Side-chain swaps in a minibinder against a bacterial YokE-like PH domain-containing protein

The target, a bacterial YokE-like PH domain-containing protein or one domain of it, has the sequence: MENFDKYAEYTQSENWGEICKLNGVELDSFGTKKELRVLSEYLEDDEVVFALTSGIMEQSETSNALDFGSNTWLVVLTSDRFLFLDHAMLTRSVDTQSIRHEHVQSVSASQGFMFGKIMIDLGSRMLVIDNAHKSTVKVIANLANKWLKELSDKKSQATQPVSAISQTPLFDKLERLEKLYSLGALTKEEFQYAKQRLLTSEDFEVEKAKFLSSLP

The starting design, a 71-residue minibinder, has the sequence: NNNLTPEEREGRRARRLRVLFLEAMLDELSQERDAKLARSSSPKRRLAIIVKYRIIMSETRMTIAAAEAAN

In silico complex, binder last:
């Protein structure tokens, strides 16, 4: 994702407006100010926000199991998922839903005369976010599909032959240790102790340094 | 599926071992971040540490997820 470092910085500093400016749009916080104030409480420590909008949530086949009513939900695209928040007026609680990217097949947008829609294809069903700001819907769909492609490319790289990784001292030792355990030569306790020793060894630190140097 | 070829079985083992390594590395990175924060009082420096580790750990976690999904 281009500008990933900036998205991460703005997520950490809760600069939601700066994220929207980075995307070339303005943040509309009018109906979602309460949700924005608590958003960070619902993010994982390493989760990065790419986009935010608002809308009315509905599922294409049925009324959903949640009472969406006429309430506007905060819609958040993150590195991990689509996250939805609605601050319940009666209970003062925050209702949340999330859809992890591994369950998303595609994202599309349509821009009407005054508003737009975001459509999230889950395979067996489709989630529709209606009444979204028309300037945001295509941007969010484009970012989501770009990110889904990057995740898919990373998965494809993980399926390539693994001979280069298995030729290092750490992985050779881990493989031999697992073979001993599978043959019954070690108790479960002995196996766990030896594994922990390997994962705190000098060979582990060498592999850690190699991995960190390979990151962009 | 127990129909895996020897090559497929070896590939799954190697990816599992990589995940094991990366999970241990996430734990060490988290401890390293916390140690650096404990020694830093400047708000600007603390923010830089937190953002740096957020980026590294996010990349690491995505690599784990990709390897697990390939299995």
């Amino acid at each position: 994702m281009e500008n990933f470092d900036k998205y991460a910085e703005y997520t950490q500093s809760e600069n939601w407006g700066e994220i929207c400016k980075l995307n070339g749009v303005e943040l509309d916080s009018f109906g979602t100010k309460k949700e924005l104030r608590v958003l960070s409480e619902y993010l994982e420590d390493d989760e990065v926000v790419f986009a935010l909008t608002s809308g009315i949530m509905e599922q294409s086949e049925t009324s959903n199991a949640l009472d969406f009513g006429s309430n506007t939900w905060l819609v958040v695209l993150t590195s991990d998922r689509f996250l939805f928040l609605d601050h319940a007026m009666l209970t003062r609680s925050v209702d949340t839903q999330s859809i992890r990217h591994e369950h998303v097949q595609s994202v599309s947008a349509s821009q009407g005369f005054m508003f737009g829609k975001i459509m999230i294809d889950l395979g067996s069903r489709m989630l529709v976010i209606d009444n979204a700001h028309k300037s945001t819907v295509k941007v969010i769909a484009n970012l989501a599909n770009k990110w889904l492609k990057e995740l898919s490319d990373k998965k494809s790289q993980a399926t390539q032959p693994v001979s280069a990784i298995s030729q290092t001292p750490l992985f050779d030792k881990l493989e031999r240790l697992e073979k001993l355990y599978s043959l019954g030569a070690l108790t479960k306790e002995e196996f766990q102790y030896a594994k922990q020793r390997l994962l705190t060894s000098e060979d582990f630190e060498v592999e850690k340094a190699k991995f960190l140097s390979s990151l962009p | 599926n127990n129909n895996l070829t020897p090559e497929e079985r070896e590939g799954r083992r190697a990816r599992r071992l990589r995940v094991l390594f990366l999970e241990a590395m996430l734990d060490e990175l988290s401890q390293e971040r916390d140690a650096k924060l404990a020694r830093s009082s400047s708000p600007k420096r603390r923010l830089a540490i937190i953002v740096k580790y957020r980026i590294i750990m996010s990349e690491t976690r995505m690599t784990i997820a990709a390897a697990e999904a390939a299995n």

The site is mostly helical and meets two binder helices. Helix 1 lies along a nonpolar target surface that includes L170, F171, L174, L199, F204 and F211, bordered by the charges of E175, E178 and K208. Helix 2 runs from the target's N-terminal helix (F4 to Q12), past its acidic loop (E44 to E47), to its W147, K154 and A158.

All structures and binding outcomes here are predictions from scoring modelled interfaces, not measurements. Each round makes one swap in the best design so far and is judged against that design.

Round 1. The swap M25→L changes a helix 1 methionine that rests against target K208 and F211. The variant comes out ahead in the prediction, and L25 is carried forward. Leucine keeps both contacts and also reaches target F204. Elsewhere, binder R33 gains a salt bridge to target D45, while binder R54 gains contact with target A8 and a hydrogen bond to the E44 backbone. The branched, less flexible side chain may fit the aromatic surface more snugly, though the distant gains could also contribute.

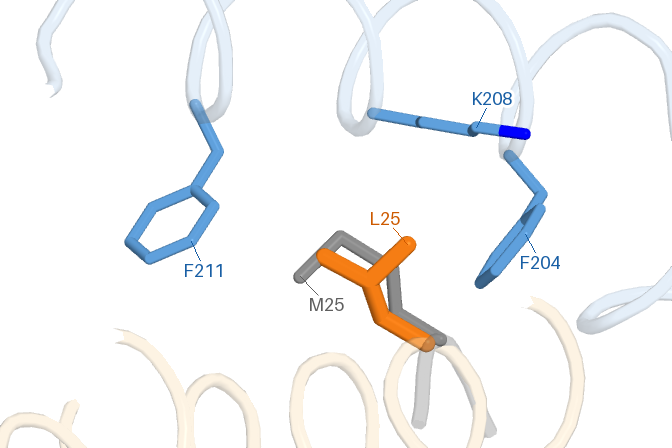
Binder swap M25→L beside target F204, K208 and F211, with the old side chain gray, the new one orange and the target's residues blue. In every panel, a dashed line is a polar contact in that particular model; the description keeps to bonds found in a majority of the models.

Round 2. In helix 2, R61→L replaces an arginine that forms salt bridges with target D46 and D80 while lying near the like charge of target R100. The calculation strongly disfavors the swap, and R61 stays. The variant cannot be placed reliably on the target, so its contacts are unknown. Leucine cannot pair with a carboxylate, and losing those pairings probably costs far more than is saved by easing the repulsion.

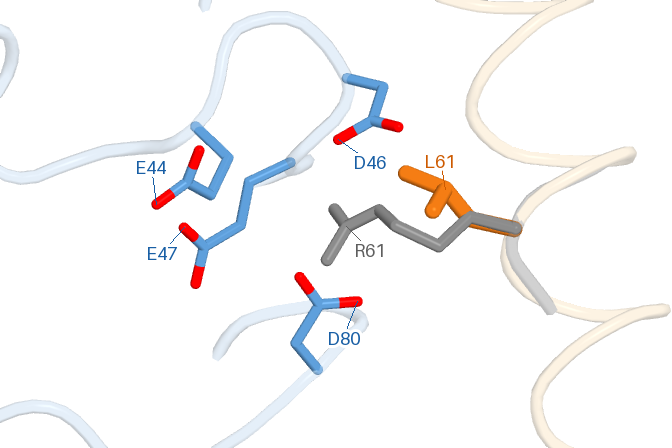
R61→L, with the variant laid onto the earlier design's pose, near target E44, D46, E47 and D80.

Round 3. R33→W puts a tryptophan in helix 1 where arginine pairs with target D45. By the model, this variant is far less likely to bind, and it is set aside. No dependable bound arrangement emerges. A bulky, neutral ring offers the acidic loop no countercharge, which is a plausible cause, although crowding cannot be excluded.

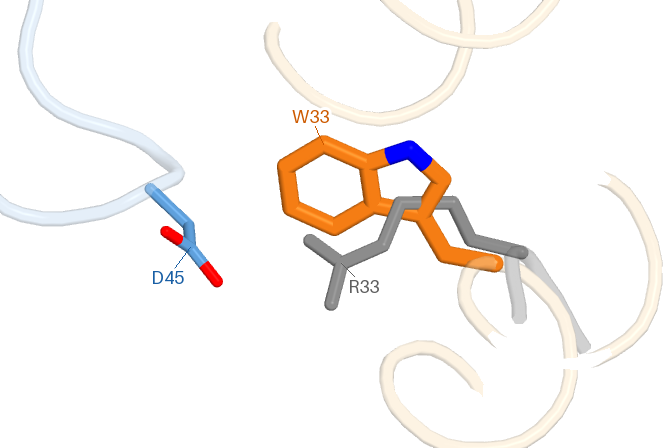
R33→W near target D45, with the variant superimposed on the earlier design's pose.

Round 4. E59→Y alters a helix 2 glutamate that forms a salt bridge with target K154 and touches target L215. The two designs are about level by the score, so E59 remains. Tyrosine gives up the salt bridge and lies against target F4, L215 and P216. The added nonpolar contact may roughly repay the lost charge pair.

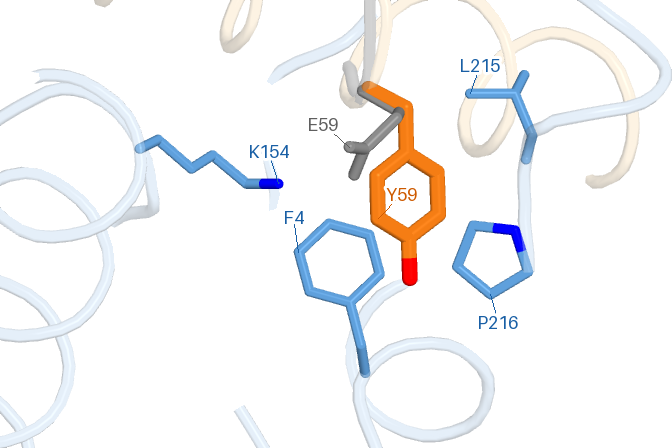
E59→Y among target F4, K154, L215 and P216.

Round 5. E10→A removes a helix 1 carboxylate that sits close to another, on target E175. The prediction is essentially unchanged, and the swap is not kept. Alanine avoids the like-charge pairing but only grazes target V162. The repulsion may be weak to begin with, as it often is where water can screen the charges.

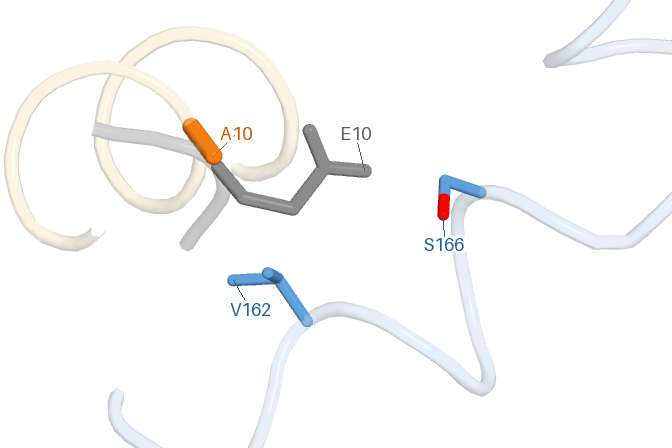
E10→A with target V162 and S166.

Round 6. R15→Y replaces a helix 1 arginine that touches target A158 and hydrogen-bonds to its backbone. The variant comes out far behind in the prediction and is dropped. Tyrosine contacts target A158 and T159 and hydrogen-bonds to the backbone from A158 to Q160. However, binder R33 and R61 lose their salt bridges to target D45 and D80, respectively, and binder R54 loses its bond to the target's E44 backbone. Accommodating the ring may shift the binder, trading its hold on the acidic region for local contacts.

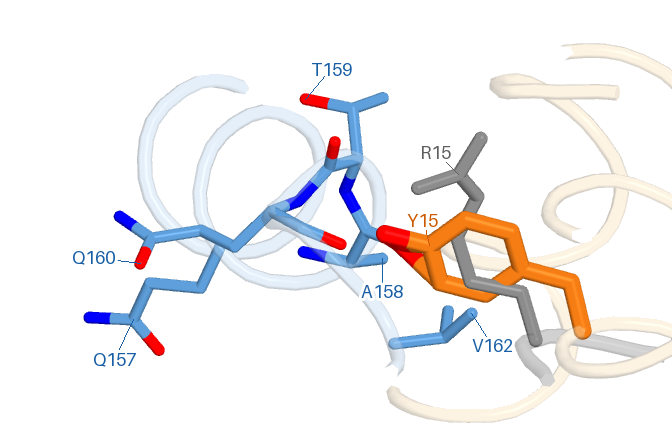
R15→Y alongside target Q157, A158, T159, Q160 and V162.

Round 7. L17→M exchanges one nonpolar side chain for another where helix 1 presses on target F171 and E175. The result is far inferior by the score, and L17 is retained. The model gives no trustworthy placement from which to read new contacts. Since both residues are hydrophobic, the position may depend on leucine's compact, branched shape.

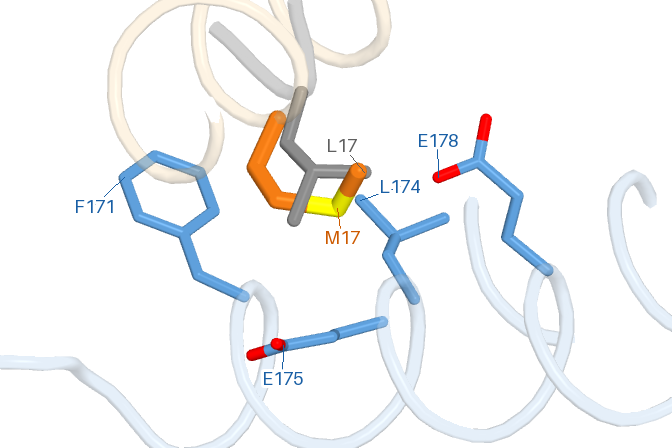
L17→M with target F171, L174, E175 and E178.

Round 8. Near the end of helix 2, A67→Y enlarges an alanine that scarcely reaches target A158. The calculation favors the swap, and Y67 joins L25 in the best design so far. The ring now lies against target A158. Binder R13 moves its salt bridge from target E175 to E178 and meets the like-charged K179, while binder R15 loses its bond to the target's A158 backbone and binder L20 loses contact with target L174. Filling the space beside A158 probably helps, but the accompanying shifts make the cause uncertain.

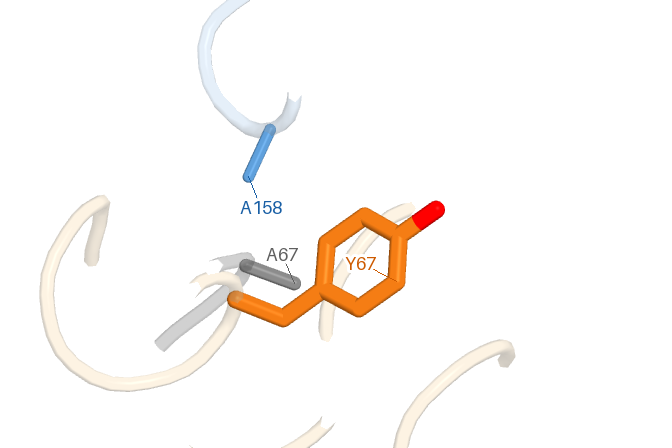
A67→Y next to target A158.

Round 9. S58→H changes a helix 2 serine that sits against target D46 and hydrogen-bonds to its backbone. The variant is less likely to bind, by the model, so S58 stays. Histidine spreads across target F4, D46, S79 and W147 but lacks the hydrogen bond. Binder R13 also regains its salt bridge to target E175 and stops leaning on K179. The broader contact seems not to make up for the serine's bond to the loop.

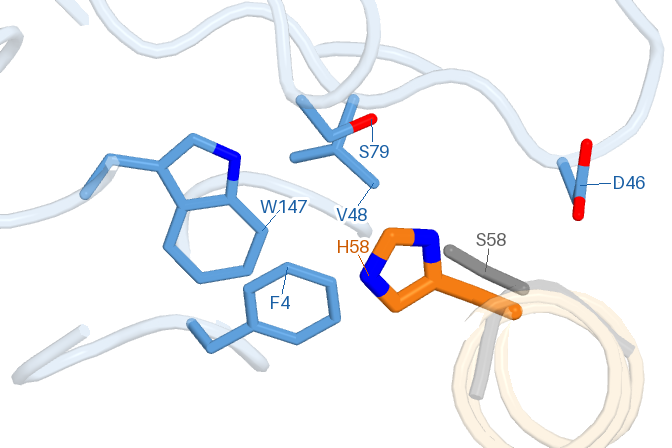
S58→H among target F4, D46, V48, S79 and W147.

Round 10. S58→A takes the hydroxyl off the same serine, the partner of the target's D46 backbone. This swap is heavily disfavored by the calculation and is discarded. Alanine still touches target D46 but makes no hydrogen bond, while binder R15 recovers its bond to the target's A158 backbone. Both replacements at position 58 lose the same bond, which suggests that it matters. Histidine's extra packing may explain its smaller penalty.

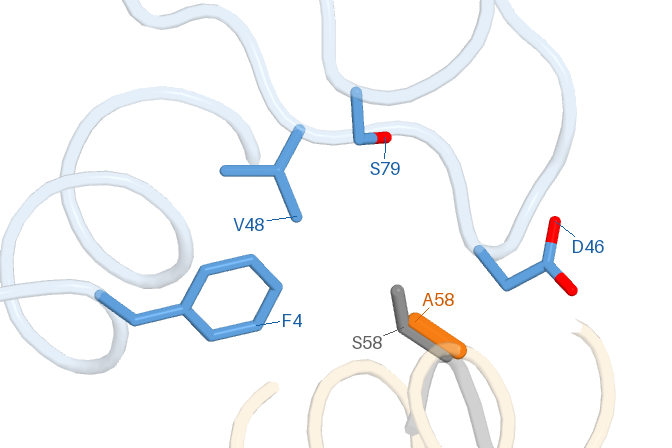
S58→A with target F4, D46, V48 and S79.

Round 11. F21→L shrinks a helix 1 side chain surrounded by target L170, F171, F204, E207, K208 and F211. The variant falls far behind in the prediction, and F21 is kept. Its position on the target is too uncertain to assign contacts. Leucine probably underfills this pocket, and it has no flat ring to set against the target's phenylalanines.

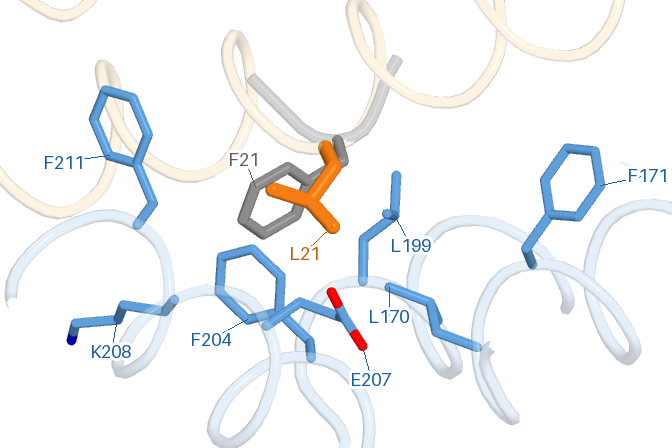
F21→L amid target L170, F171, L199, F204, E207, K208 and F211.

Round 12. R15→K keeps the positive charge of a binder arginine that now only brushes target A158, T159 and Q160. The variant is inferior by the score and is not adopted. Lysine hydrogen-bonds to the target's A158 backbone and rests on T159, so the contacts do not explain the decline. Tyrosine also fares worse here despite added contacts, hinting at a preference for arginine that goes beyond charge.

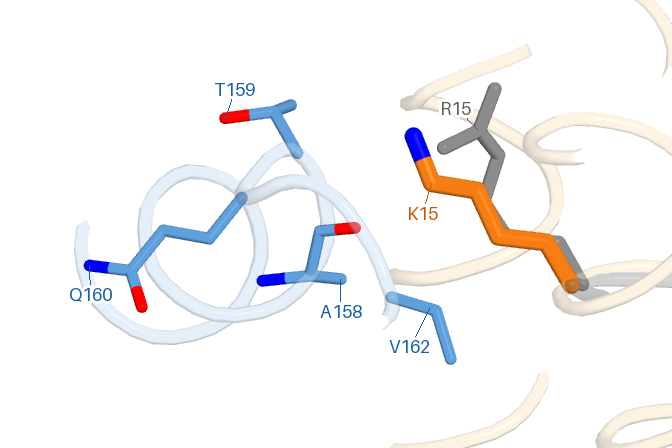
R15→K beside target A158, T159, Q160 and V162.

Round 13. A24→V adds bulk to a helix 1 alanine that contacts target L199 and F204. The calculation has no clear preference, and A24 remains. Valine meets the same residues, while binder E28 stops packing against target K208 and binder R13 moves away from the charge of target K179. There appears to be room for the extra methyl groups, but they reach nothing new.

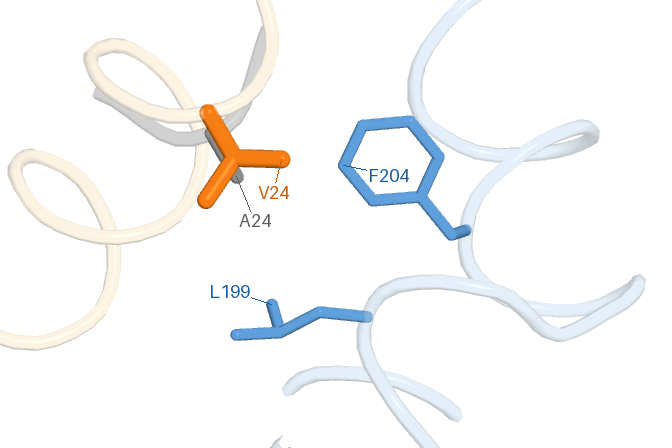
A24→V facing target L199 and F204.

Round 14. E28→Y replaces a helix 1 glutamate that forms a salt bridge with target K208 but lies near the negative target E205. The variant comes out about even in the prediction, so E28 stays. Tyrosine hydrogen-bonds to target K208 and lies against it, L199 and F204. Among other shifts, binder R13 switches from target E178 to E175. New packing and reduced repulsion may offset the loss of the K208 salt bridge.

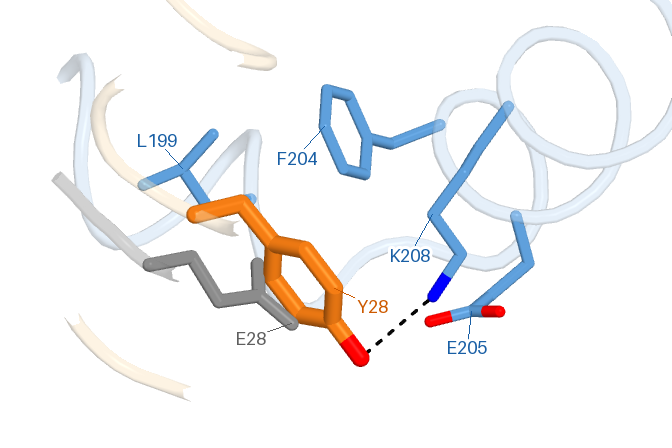
E28→Y with target L199, F204, E205 and K208.

Round 15. I50→L moves the branch point of a helix 2 side chain that touches target Q12. By the model, the variant is more likely to bind, and L50 is kept. Leucine has the same partner. Binder R54, one turn along, gains packing against target T11 and Q12 and loses its bond to the D45 backbone, while binder R13 sheds its like-charge pairing with target K179. Leucine may let R54 settle against the target's N-terminal helix, though its own contacts show no clear cause.

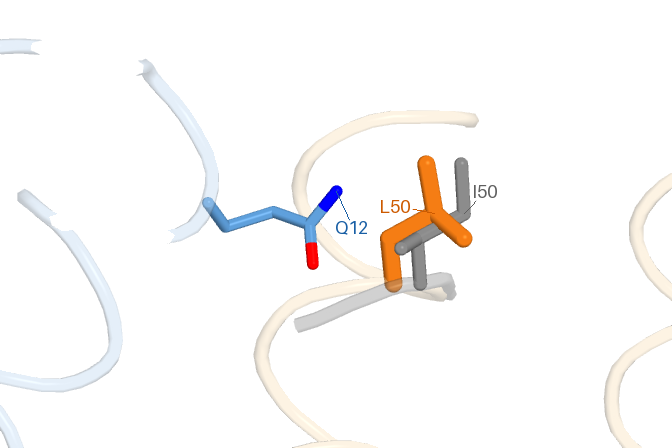
I50→L next to target Q12.

The best design overall combines M25→L, A67→Y and I50→L. It comes out far ahead of the start in the prediction, and its interface is modelled with confidence.

Its sequence is: NNNLTPEEREGRRARRLRVLFLEALLDELSQERDAKLARSSSPKRRLAILVKYRIIMSETRMTIAAYEAAN

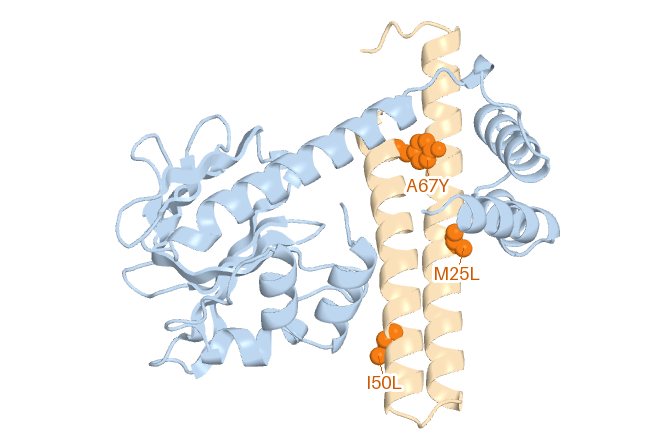
The whole final complex, with the target pale blue, the binder pale orange and the side chains that differ from the start as orange spheres.

Against this target, the predictions favor a binder that joins a closely fitted nonpolar face to polar contacts with the acidic loop. On binder helix 1, they favor phenylalanine at 21 in the pocket lined by target F171, F204 and F211, flanked by leucine rather than methionine at 17 and 25. Facing the acidic region, they favor arginines at binder positions 33 and 61, paired with target D45, D46 and D80, and serine at 58, bonded to the loop's backbone. Binder R54 also links that loop to target Q12, though no swap tests it. Leucine at binder position 50, tyrosine at 67 and arginine at 15 are each preferred to the alternatives tried.

Binder positions 10, 24, 28 and 59 each accept the one replacement tried with little predicted effect. The changes to avoid, by the calculation, are nonpolar replacements for the arginines at the acidic loop, loss of the hydroxyl at 58, and seemingly conservative swaps that alter the shape at 17 or 21. Extra local contact is disfavored at 15 and 58, where it can come at the expense of bonds to the acidic loop.